# Mutating a minibinder against an HU domain-containing protein

The target was an HU domain-containing protein from Flavobacteriia.

Target sequence: MIKYILKEQVNPQDLAAQNKFLPVKIKQETLTLRDFAKRISRESTVSSMDAMAVLEGLLQIIPDEIANGKIIKLGDFGTFRSTITSETAISKEAFHISQIKGLNVRFRPSKEFTKQISHIDFQMDS

Starting binder sequence: DEEEREMLKKILEAIINVLSRMVERSGGKDEEIIKQLRIAKEMRDKEEYDAEIILQLAAFILWTVLSN

All structures and binding outcomes described here were computed, and none was measured.

## 1. R25N/L62Y

In the starting design, the first reference, binder Arg25 in helix 1 formed a salt bridge with target Glu43 and hydrogen bonds to the nearby backbone. Binder Leu62 in helix 3 sat among target Ile40, Leu55, Leu58 and Phe77.

R25N/L62Y was predicted to impair binding, and the mutant could not be placed reliably on the target. Asparagine may have lacked arginine's reach and charge, or tyrosine may have crowded a hydrophobic pocket.

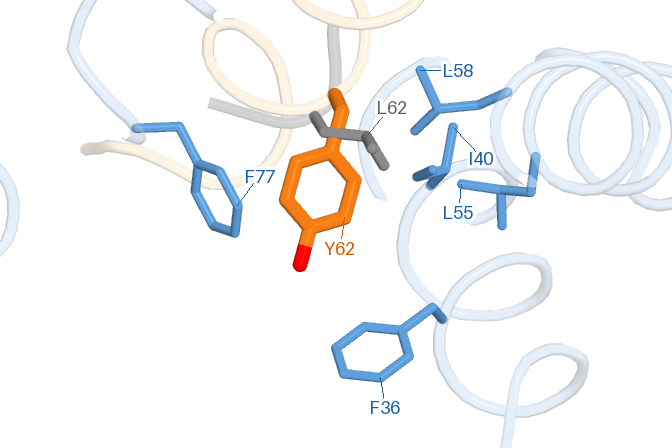
L62Y, with the old side chain in gray, the new one in orange, and target Phe36, Ile40, Leu55, Leu58 and Phe77 in blue. Here and below, any dashes link polar atoms that lie close in one sampled model; the text goes by what most predictions agree on, which may be fewer bonds.

## 2. A14K/S67G

Binder Ala14 rested against target Asp50, while binder Ser67 only grazed target Gln116.

The predicted effect of A14K/S67G was negative, with no dependable structure of the complex. Lysine beside aspartate offers complementary charge, but there may have been too little room for it. Glycine could also have loosened the end of helix 3.

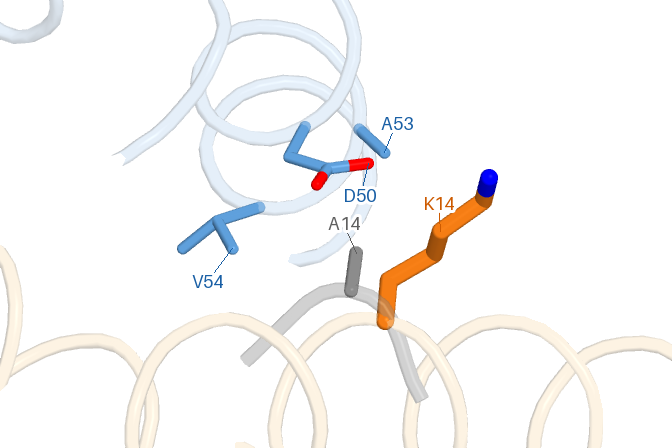
A14K beside target Asp50, Ala53 and Val54.

## 3. R25E/A51L

This mutant reversed the charge of binder Arg25, the partner of target Glu43, and enlarged binder Ala51, which touched target Glu65.

It came out far behind in the prediction, and its position on the target was uncertain. Repulsion between the new glutamate and target Glu43 was a plausible cause, as was crowding by the leucine.

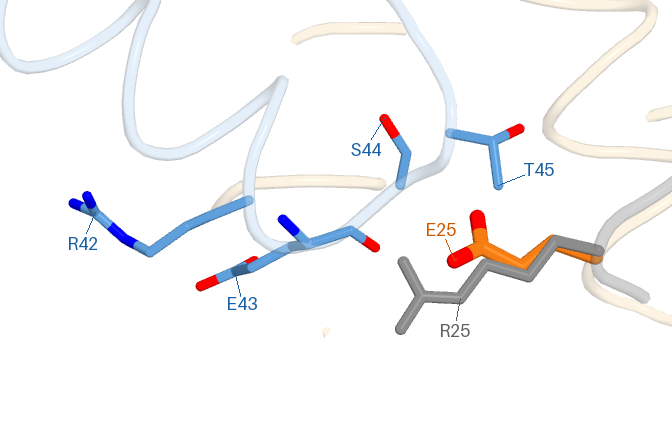
R25E with target Arg42, Glu43, Ser44 and Thr45.

## 4. I11V/L55A

Both mutations shortened hydrophobic side chains. Binder Ile11 lay against target Gly57 and Ile61, and binder Leu55 reached target Leu58, Ile61, Ile62 and Ile72.

The pair was predicted to strengthen binding greatly, and the mutant became the reference. Binder Val11 kept only target Gly57, and binder Ala55 only target Ile61, so the contacts alone did not explain the gain. Smaller side chains may have let the helices settle more comfortably, though neither mutation was tested separately.

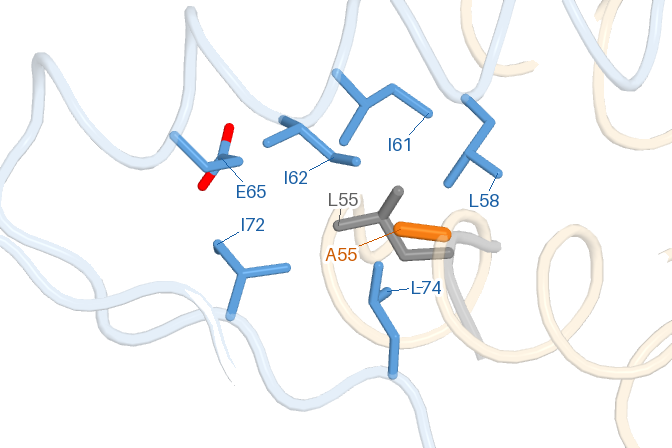
Binder L55A among target Leu58, Ile61, Ile62, Glu65, Ile72 and Leu74.

## 5. M7S/V65N

Polar residues replaced binder Met7, which touched target Gln60 and Ile61, and binder Val65, which met target Arg39, Ile40 and Glu43.

Predicted binding was essentially unchanged, so the reference stayed. Binder Ser7 just brushed target Gln60, while binder Asn65 still met target Ile40 and Glu43. The partly polar surroundings of both positions may explain this tolerance.

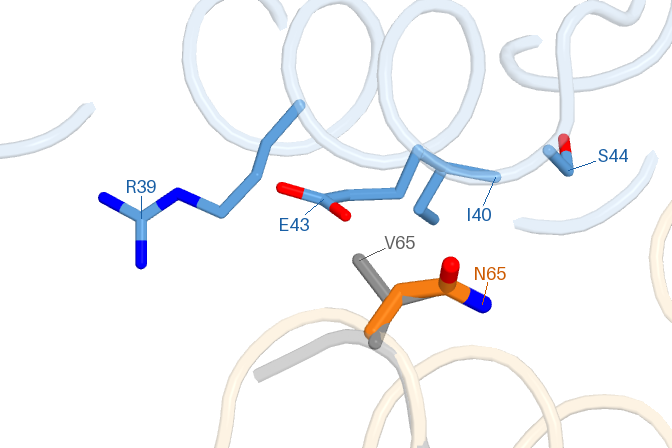
V65N next to target Arg39, Ile40, Glu43 and Ser44.

## 6. N17E/L66E

Binder Asn17 was hydrogen-bonded to target Asp50, and binder Leu66 leaned on target Phe36 and Arg39. Both became glutamate.

The predicted effect was strongly negative, and no trustworthy binding arrangement emerged. Binder Glu17 would probably have faced the like charge of target Asp50, while binder Glu66 would have made a poor partner for an aromatic ring.

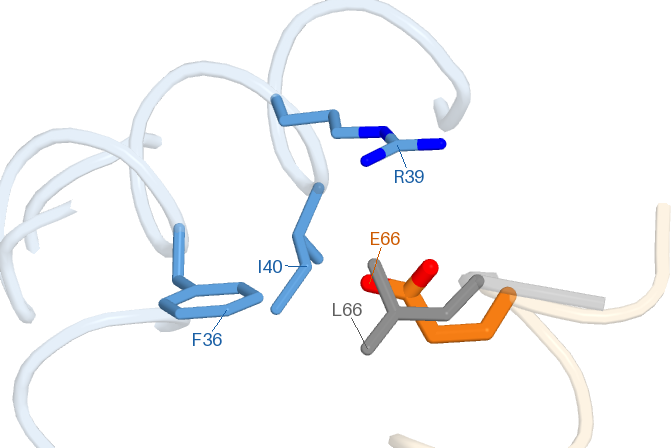
L66E alongside target Phe36, Arg39 and Ile40.

## 7. R21K/W63F

Binder Arg21 lay along target Ser44 and Val46 and hydrogen-bonded to the backbone of Thr45. Binder Trp63 hydrogen-bonded to target Asp76 and nestled against Phe77, Glu112, Phe113 and Gln116.

R21K/W63F was predicted to weaken binding sharply. The lysine retained only target Val46. The phenylalanine kept tryptophan's neighbours but, having no ring NH, lost the hydrogen bond. Elsewhere, binder Ala59 left target Phe77, and binder Ser67 gained a hydrogen bond to target Gln116. The lost bonds at positions 21 and 63 may have made these conservative swaps costly.

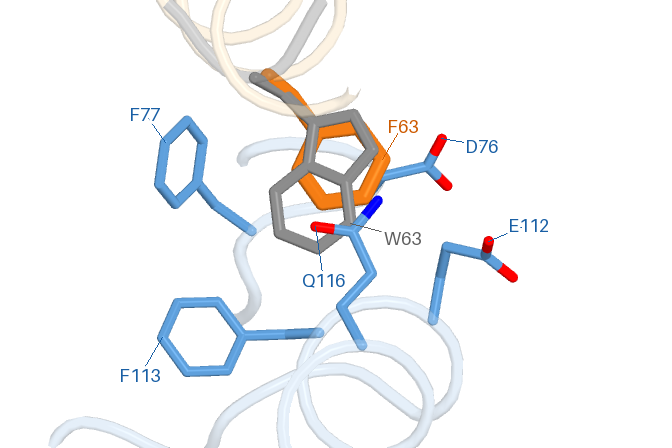
W63F with target Asp76, Phe77, Glu112, Phe113 and Gln116.

## 8. I15K/R21Y

Lysine replaced binder Ile15, which contacted target Val54, and tyrosine replaced binder Arg21 along target Ser44 to Val46.

In the prediction, this mutant fell far behind the reference and had no well-defined placement. A charge against valine would likely be unfavorable, and a rigid tyrosine might not reproduce arginine's fit along the target loop.

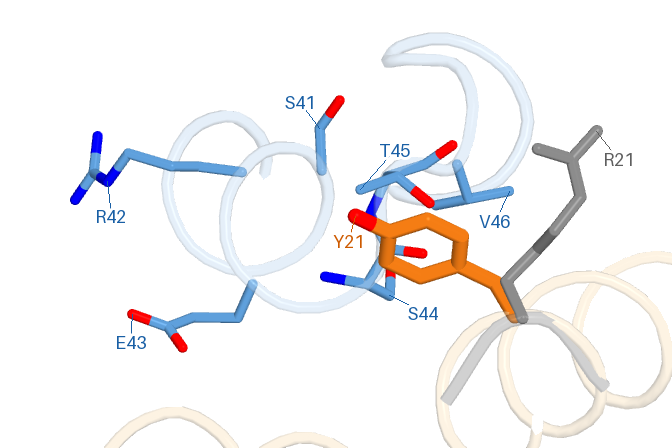
R21Y, overlaid on the reference's pose, with target Ser41 through Val46.

## 9. A58I/V65A

This mutant enlarged binder Ala58, which faced target Leu58, and trimmed binder Val65, which touched target Arg39, Ile40 and Glu43.

The combination was predicted to impair binding. The isoleucine added contact with target Val54, while the alanine lost target Arg39. Because mutant 5 had lost that same contact without an overall penalty, crowding at binder position 58 seemed the likelier cause, though it was not isolated.

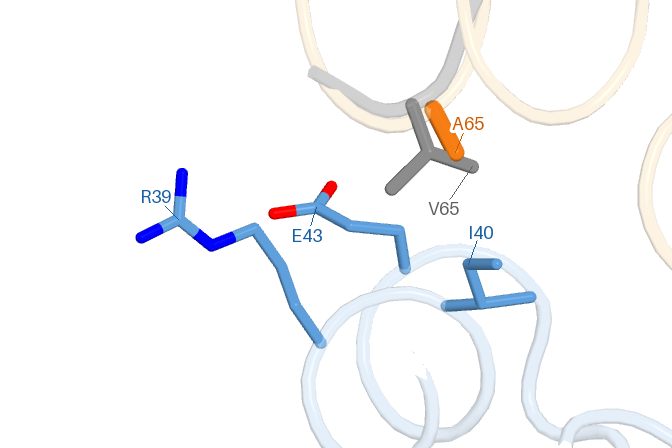
V65A beside target Arg39, Ile40 and Glu43.

## 10. E52Y/S67N

Binder Glu52 sat near the like charge of target Glu65, and binder Ser67 made only glancing contact with target Gln116.

E52Y/S67N came out behind in the prediction. Yet the tyrosine met target Ile72 and hydrogen-bonded to the backbone of Lys73, and the asparagine hydrogen-bonded to target Gln116. These added contacts left the setback unexplained.

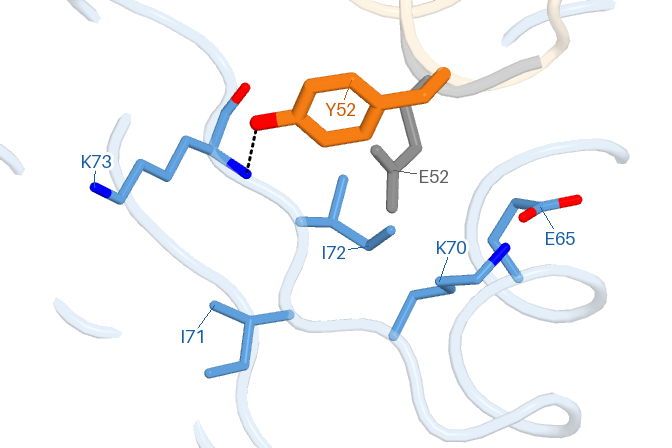
E52Y near target Glu65, Lys70, Ile71, Ile72 and Lys73.

## 11. V11Q/L62V

Binder Val11 sat against target Gly57, while binder Leu62 by now contacted target Phe36, Leu55 and Phe77.

V11Q/L62V had a large negative predicted effect, and the geometry of the complex was unresolved. Glutamine may have been too long and polar for the close approach to the target helix, and valine too short to fill leucine's pocket.

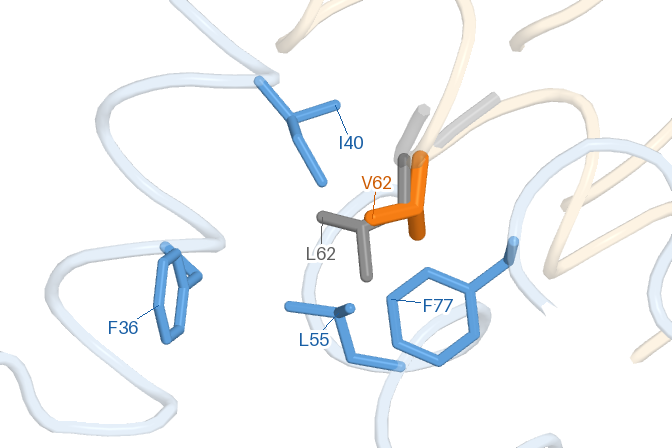
L62V among target Phe36, Ile40, Leu55 and Phe77.

## 12. A51G/E52V

These neighbouring mutations both faced target Glu65. Binder Ala51 touched it, and binder Glu52 held a negative charge close by.

The mutant was predicted to improve binding and became the reference, carrying I11V/L55A with it. The glycine only skimmed target Ile61 and Glu65, while the valine rested against target Glu65 and Lys70. Relief of charge repulsion may have helped, but mutant 10 had also removed that charge, so valine's compact shape or the room left by glycine could have mattered too.

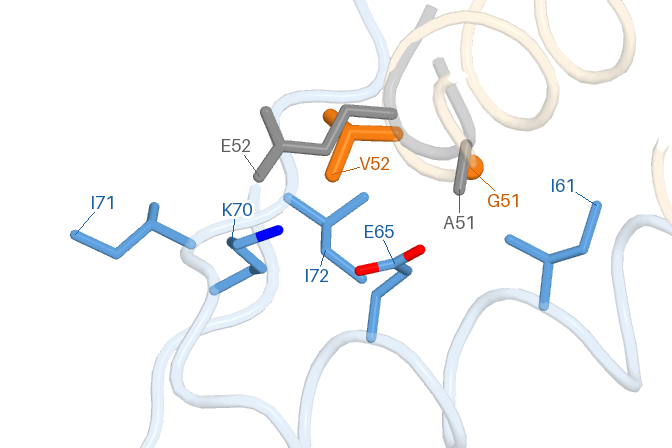
A51G/E52V with target Ile61, Glu65, Lys70, Ile71 and Ile72.

## 13. R21L/L66V

In the new reference, binder Arg21 contacted target Ser44 and Val46, and binder Leu66 contacted target Phe36 and Arg39.

R21L/L66V was predicted to weaken binding severely. Binder Leu21 kept only target Val46. Binder Val66 lost target Phe36, although it still touched Arg39 and made a backbone hydrogen bond to it. Binder Ala14 and Asn17 also parted from target Asp50, suggesting that helix 1 had shifted.

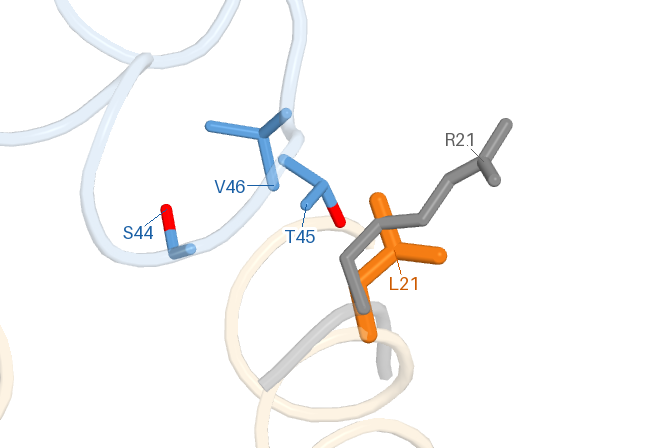
R21L beside target Ser44, Thr45 and Val46.

## 14. G51A/A58Q

Binder Gly51, in faint contact with target Ile61 and Glu65, reverted to alanine. Binder Ala58, against target Leu58, became glutamine.

The prediction put this mutant far behind, without a reliable bound structure. Earlier references had accommodated alanine at position 51, so suspicion fell on the larger, polar glutamine facing a hydrophobic surface.

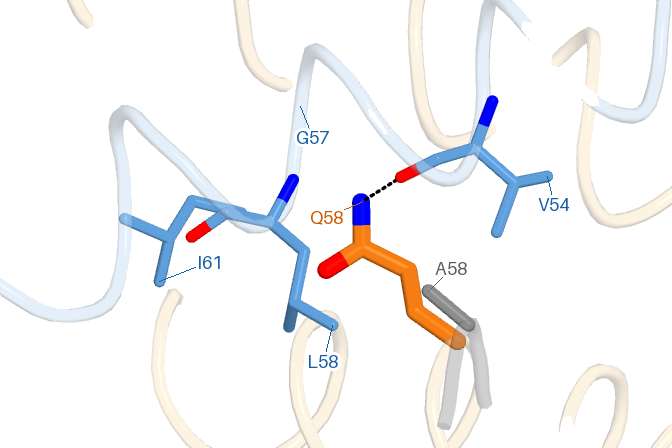
A58Q facing target Val54, Gly57, Leu58 and Ile61.

## 15. E6Q/I15V

Binder Glu6 had no consistent contact with the target, whereas binder Ile15 touched target Val54.

E6Q/I15V came out about level in the prediction and was not kept. The valine still reached target Val54, although binder Ala14 lost target Asp50. A slightly smaller hydrophobic side chain apparently sufficed at position 15.

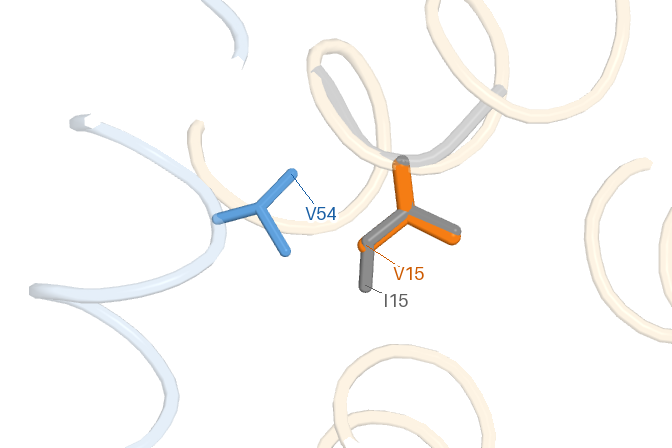
I15V opposite target Val54.

## 16. R25K/S67N

Binder Arg25 lay against target Glu43 and hydrogen-bonded to the backbone of Arg42 and Glu43. Binder Ser67 scarcely reached target Gln116.

The predicted effect of R25K/S67N was roughly neutral, leaving the reference in place. The lysine lost the bond to target Arg42, but kept its Glu43 contacts and formed a salt bridge there. The asparagine hydrogen-bonded to target Gln116. Unlike the earlier replacements at position 25, lysine preserved length and positive charge, which probably explained its tolerance.

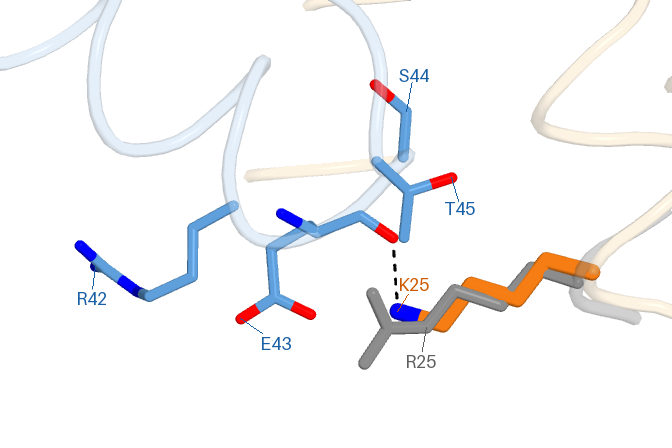
R25K next to target Arg42, Glu43, Ser44 and Thr45.

## 17. R21S/V65Q

Serine replaced binder Arg21, which spanned target Ser44 and Val46, and glutamine replaced binder Val65, which met target Arg39, Ile40 and Glu43.

Together they were predicted to impair binding heavily. The serine hydrogen-bonded to the side chain and backbone of target Thr45, and the glutamine retained only target Ile40. Binder Val18 lost target Asp50, while binder Arg25 lost its bond to target Arg42 and its packing against Glu43. The new hydrogen bonds seemingly could not offset this wider loosening.

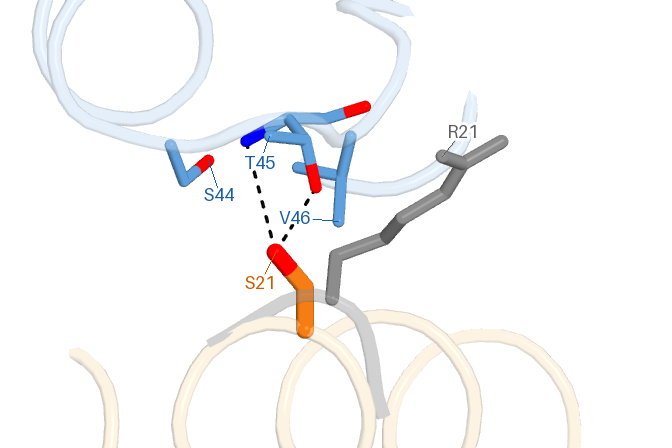
R21S with target Ser44, Thr45 and Val46.

## The final design

The best design was mutant 12, carrying I11V/A51G/E52V/L55A, which came out far ahead of the start in the prediction.

Final binder sequence: DEEEREMLKKVLEAIINVLSRMVERSGGKDEEIIKQLRIAKEMRDKEEYDGVIIAQLAAFILWTVLSN

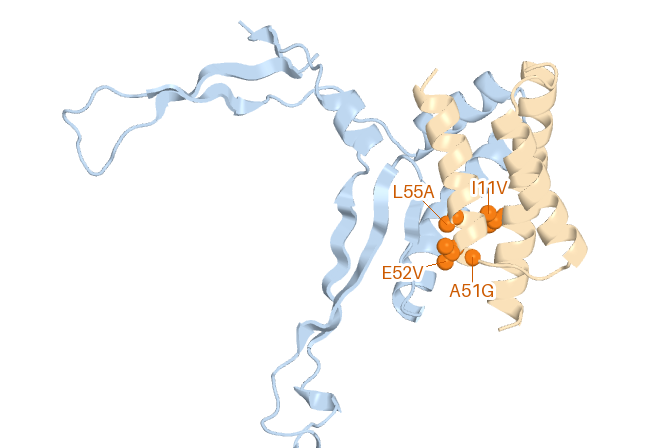
The final complex, with the target in pale blue, the binder in pale orange and side chains that differ from the start as orange spheres.

## What this target wants from a binder

Mutations always came in pairs, so preferences at single positions remain inferences.

On binder helix 3, the predictions favored hydrophobic anchors: Leu62 against target Phe36, Leu55 and Phe77, and Leu66 against target Phe36 and Arg39. Binder Trp63 supplied both a broad aromatic surface and a hydrogen bond to target Asp76.

On binder helix 1, they favored Asn17 as a neutral partner for target Asp50, Arg21 along target Ser44 to Val46, and arginine or lysine at position 25 near target Glu43. Every mutant that replaced binder Arg21 was predicted to bind far more weakly, even with lysine.

Facing the target helix from Asp50 to Glu65, the predictions favored compact, uncharged binder residues: Val11, Ala14, isoleucine or valine at 15, Gly51, Val52, Ala55 and Ala58. Binder positions 6, 7, 65 and 67 tolerated some polar substitutions.

The predictions argued against bulk or charge at those compact positions, acidic side chains beside target Glu43 or Asp50, and shrinking the anchors or making them polar. Extra contacts alone were a poor guide, since the largest predicted gain came with smaller side chains that touched less of the target.